The target was the acyl carrier protein of Azorhizobium caulinodans.

Target sequence: MSDIAERVKKIVAEHLGVEPEKVTENASFIDDLGADSLDTVELVMAFEEAFNTEIPDDAAETILTVGDAIKFLEKNAG

Starting minibinder: PFPAAAGERSPAQEREFQRMIRKAMELLAPRGLRPSRQEVIDEFERLAEDPRLSPFQIVLGAVRFFLRAAQ

The two are predicted to dock like this:
């Protein structure tokens, strides 16, 4: 069981103020969870702080869904 | 020209620029950092020298800059 996936979903729900049930791996931050493009800056920073990693600018632009974030962090934080 | 020439930005660009400044300051405040508005603008201008950077990348880069400088 991936601890990273659970932690990512909790961070997303807390920062966007959405129900945890809506935070699925396929959920788009902008289209499904109500984020705007600058809200995702906050999410990236929260992920970096929670997982003690850096997300390069190019990678940060590709993180559009919850699953994108999980995959990135599993590769780079683990 | 950019960077201080607010009159050279379209109304839509000006709204986006103001959102970027506000977002950066909002992200820094809970972390104990309150750079002046002009200091934020100056860093945005430095980052914007790279024409490939999006507003997202400029805000993230500026916030990272201020956080690192505070250490």
């Amino acid at each position: 069981m991936s601890d990273i996936a659970e932690r990512v979903k909790k961070i997303v729900a807390e920062h966007l103020g959405v129900e945890p049930e809506k935070v699925t791996e396929n959920a788009s931050f902008i289209d499904d969870l109500g984020a705007d493009s600058l809200d995702t800056v906050e999410l990236v920073m929260a992920f970096e702080e929670a997982f003690n990693t850096e997300i390069p600018d190019d990678a940060a632009e590709t993180i559009l869904t919850v699953g994108d974030a999980i995959k990135f962090l599993e590769k780079n934080a683990g | 020209p950019f960077p201080a020439a607010a009159g050279e930005r379209s109304p839509a660009q000006e709204r986006e620029f103001q959102r970027m400044i506000r977002k950066a300051m909002e992200l820094l405040a809970p972390r104990g950092l309150r750079p002046s508005r002009q200091e934020v603008i100056d860093e945005f201008e430095r980052l914007a020298e790279d024409p490939r950077l999006s507003p997202f990348q400029i805000v993230l880069g500026a916030v990272r800059f201020f956080l690192r400088a505070a250490q």

Every structure and binding outcome here was predicted from a modelled interface, not measured.

The first trial, L28A, shortened a leucine in binder helix 1 that had no lasting contact with the target. The calculation disfavored it. Alanine made no stable contact either, but binder R19 and K23 lost their salt bridges to target D36 and D39. The leucine may have helped position the helix.

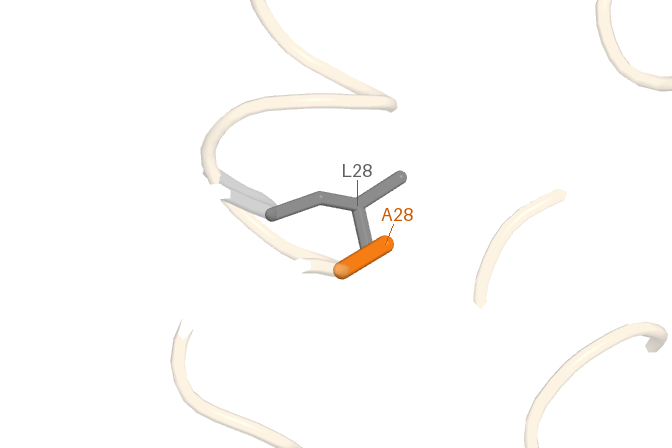
L28A, with the old side chain gray and the new one orange; target residues, blue in close-ups, are too distant to appear. The close-ups each come from a single predicted structure, whose polar contacts are dashed; the discussion ignores those that don't recur across predictions.

R19W, also in helix 1, replaced an arginine that paired with target D36 and rested against target L38. The design ranked lower. Tryptophan touched both residues but could not form a salt bridge, and binder K23 lost its own to target D39. Bulk was apparently a poor substitute for positive charge here.

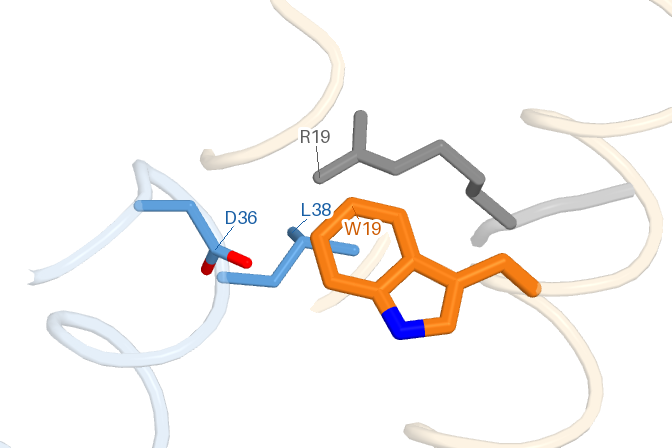
R19W beside target D36 and L38.

In binder helix 3, Q57H replaced a glutamine that lay against target D57 and E61 and hydrogen-bonded to the backbone of the former. The modelled interface improved, and this design became the baseline. Histidine kept only the packing against target E61, so the contacts did not explain the gain.

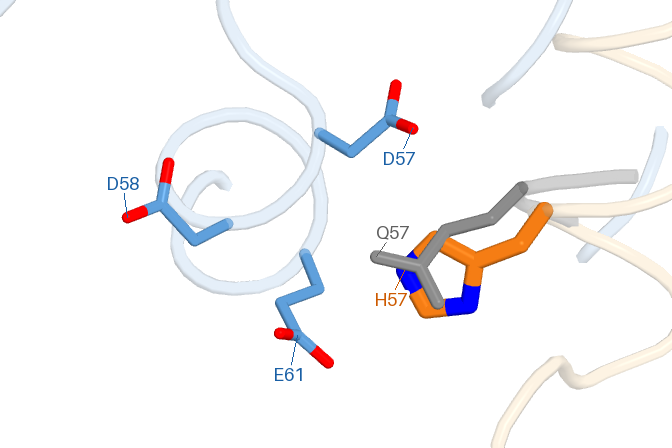
Q57H with target D57, D58 and E61.

F56W enlarged a helix 3 ring that touched target T40, V41 and A60. The mutation was predicted to be deleterious. Tryptophan hydrogen-bonded to target T40 and met V41, A60 and E61, while binder K23 lost a salt bridge to target E42. Fitting the larger ring may have shifted the binder at a cost elsewhere.

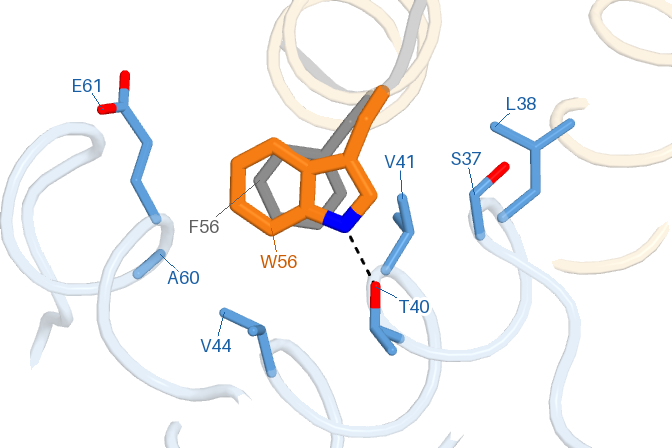
F56W among target T40, V41, A60 and E61.

R64L removed a helix 3 arginine that formed salt bridges with target E48 and D57 and a hydrogen bond to the backbone of target I55. By the model, this design was far less likely to bind. It could not be placed reliably on the target, probably because leucine offered nothing to those polar groups.

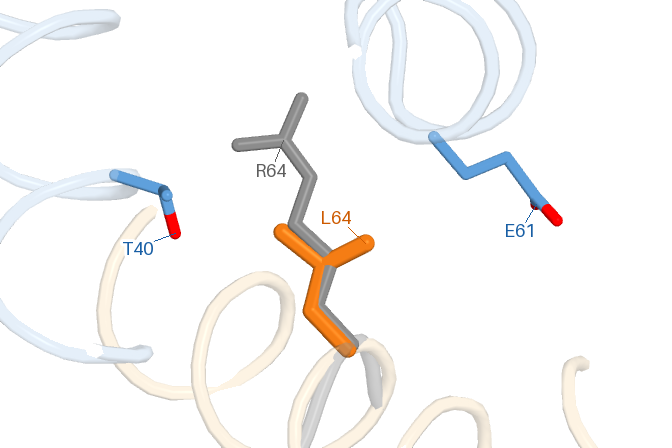
R64L, with the old binder overlaid on the new pose, near target T40 and E61.

The next trial combined V63M and R64H in helix 3. The valine had touched target M45, and the arginine had engaged target E48, I55 and D57. The pair ranked slightly higher, and both joined the baseline. Methionine stayed against target M45, while histidine hydrogen-bonded to target E48 and D57, plausibly preserving a polar role that leucine could not fill. Binder L60 also gained contact with target V44, and binder R68 a salt bridge to target E54. This trial could not apportion credit between the mutations.

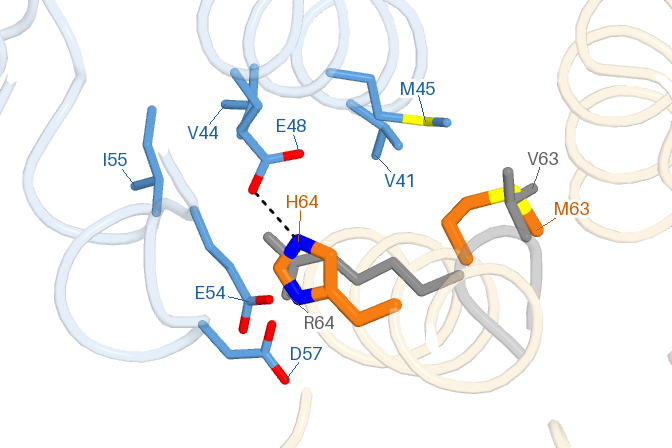
V63M and R64H facing target M45, E48, I55 and D57.

G61R and H64R were then made together in helix 3. The glycine had only grazed target D57, and the histidine had hydrogen-bonded to target E48 and D57. The modelled interface deteriorated. Binder R61 formed a salt bridge to target D57 and binder R64 recovered its earlier contacts, but binder L27, L60 and R68 lost contacts with target M45, V44 and E54, respectively. The arginines may have competed for the same aspartate.

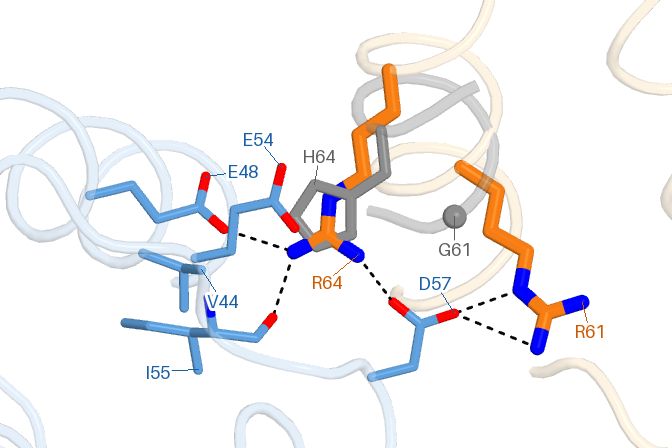
G61R and H64R with target E48, I55 and D57.

G61R was also tried alone, replacing the glycine at the fringe of target D57 while retaining binder H64. The calculation favored it, and it was carried forward. Arginine lay along target D57 and formed a salt bridge with it, while binder H64 gave up its hydrogen bond to that aspartate and gained contact with target E54. The added charge pair probably helped. Comparison with the preceding trial showed that, with binder R61 present, the model preferred histidine to arginine at position 64.

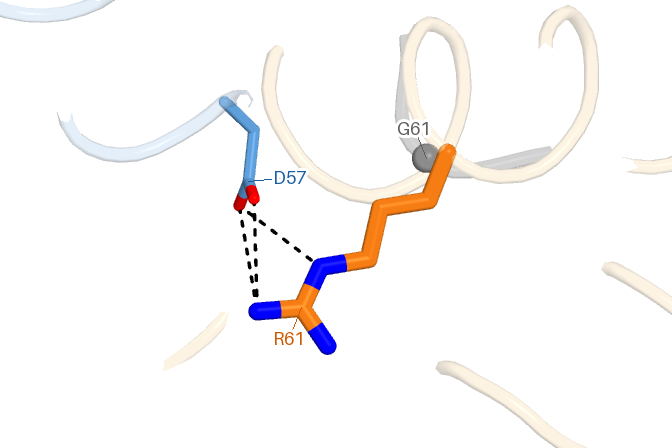
G61R beside target D57.

H57Q restored the original glutamine in place of a histidine that now touched target D57 and hydrogen-bonded to target E61. The design ranked slightly lower, so histidine stayed. Glutamine hydrogen-bonded to both acids, and binder S54 gained a hydrogen bond to target E61. These contacts did not explain the small decline, though exposed hydrogen bonds often add little because water competes for them.

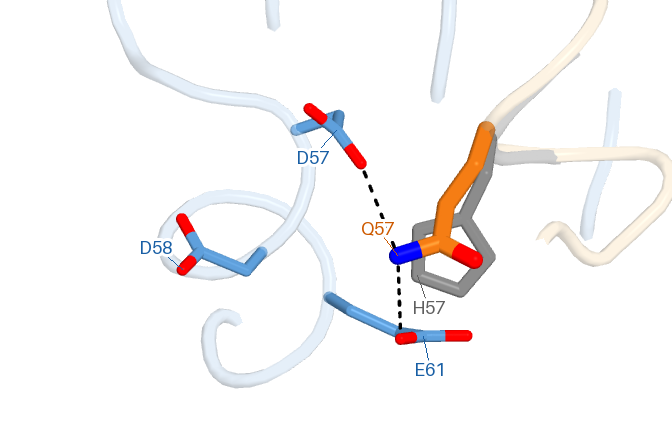
H57Q with target D57, D58 and E61.

F56M put a flexible chain in place of the ring lying against target T40, V41, A60 and E61. It was predicted to be neutral, and the baseline kept phenylalanine. Methionine retained these contacts except that with target T40, suggesting that moderate hydrophobic bulk mattered more than aromaticity.

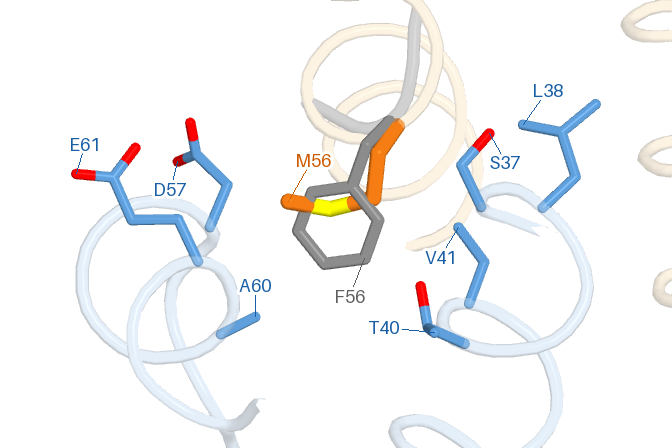
F56M among target T40, V41, A60 and E61.

Another trial paired A29E in helix 1 with H57Q. The alanine had no persistent target contact, whereas the histidine met target D57 and E61. The combination was strongly disfavored by the calculation. Glutamate found no steady partner and glutamine again bonded to both acids, while binder L27, L60 and H64 lost packing against target M45, D57 and E48, respectively. Since H57Q alone had cost little, A29E probably drove much of the decline, perhaps by adding negative charge near an acidic target.

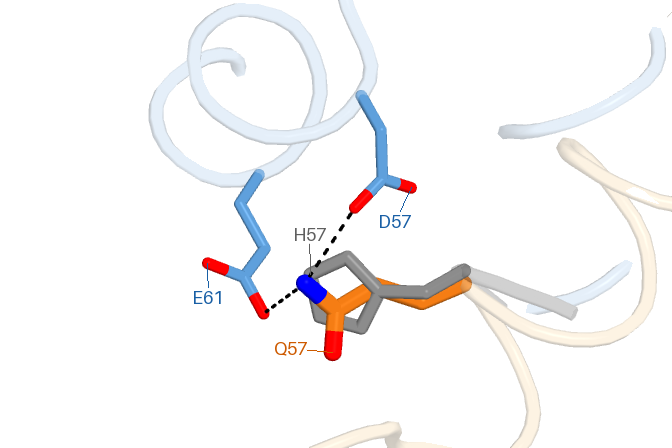
H57Q, from the trial with A29E, beside target D57 and E61.

L60N placed a polar amide in helix 3 where leucine had nestled against target V41, V44 and D57. The modelled interface deteriorated sharply, and no dependable bound arrangement emerged. Asparagine probably could not replace the hydrophobic packing on the valines, and burying its amide would have cost favorable interactions with water.

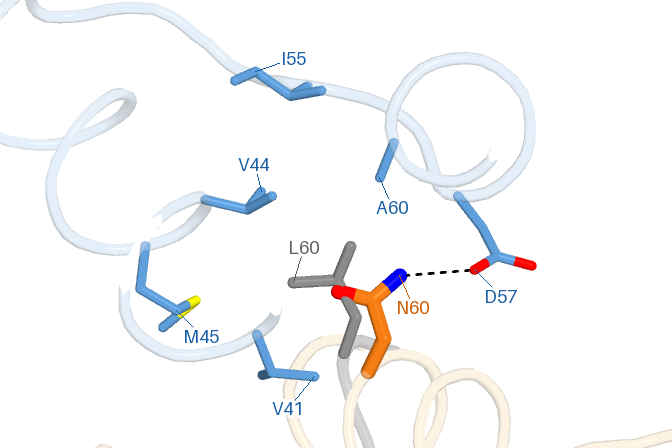
L60N near target V41, V44, M45 and D57.

M20R and R68N together changed a helix 1 methionine that brushed target L38 and a helix 3 arginine paired with target E54. This design ranked far lower. The new arginine only skimmed target S37, and the asparagine scarcely reached target E54. Binder R19 and K23 also lost their salt bridges to target D36 and D39. Lost charge pairing on both helices was a plausible cause, but neither mutation was tested alone.

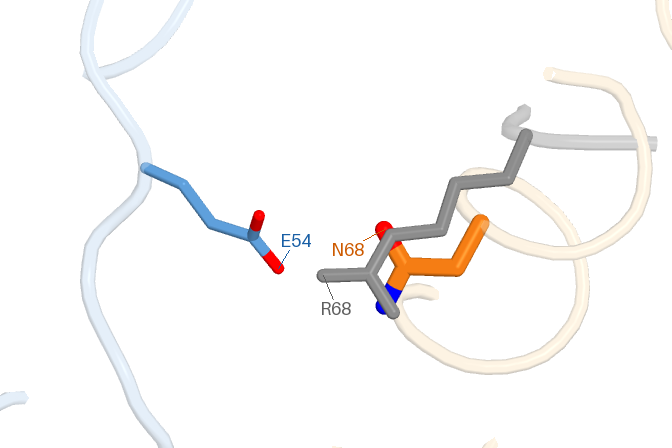
R68N, from the trial with M20R, beside target E54.

R31K exchanged a helix 1 arginine that leaned on target M45 and formed a salt bridge with target E49. The ranking was essentially unchanged, and arginine was retained. Lysine made the same contacts, suggesting that either long, positive side chain could serve.

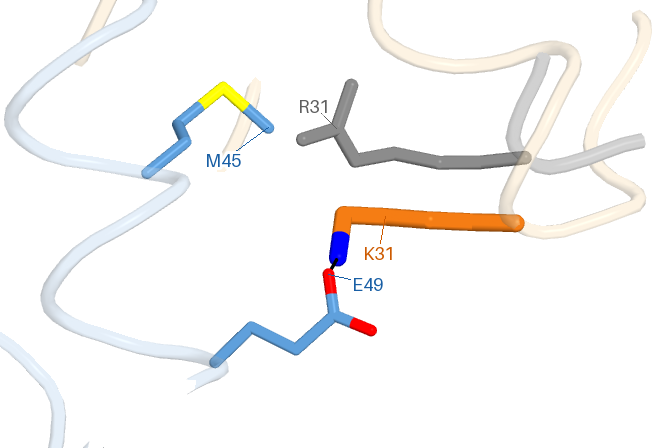
R31K with target M45 and E49.

The best design carried Q57H, G61R, V63M and R64H, and by the model it was far more likely to bind than the starting design.

Final minibinder: PFPAAAGERSPAQEREFQRMIRKAMELLAPRGLRPSRQEVIDEFERLAEDPRLSPFHIVLRAMHFFLRAAQ

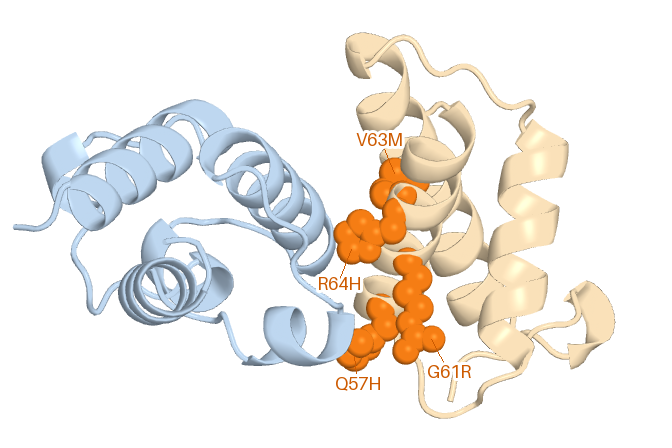
The final complex, with the target pale blue, the binder pale orange and the mutated side chains as orange spheres.

Overall, the predictions favored a hydrophobic center bordered by positive and polar side chains. In the center, binder L27, F56, V59, L60 and M63 covered target L38, V41, V44, M45 and A60. Leucine was strongly preferred to asparagine at binder position 60, and position 56 accepted phenylalanine or methionine. Around them, binder R19, K23, R31, R61 and R68 paired with target D36, D39, E49, D57 and E54, respectively, with lysine serving equally at position 31. Histidine was favored at binder position 57, facing target E61, and at position 64, facing target E48.

The predictions argued against tryptophan at binder positions 19 and 56, leucine at 64, arginine at both 61 and 64, and designs that gave up the bordering salt bridges. Even away from direct contact, they disfavored trimming binder L28 to alanine and probably also adding an acid at position 29.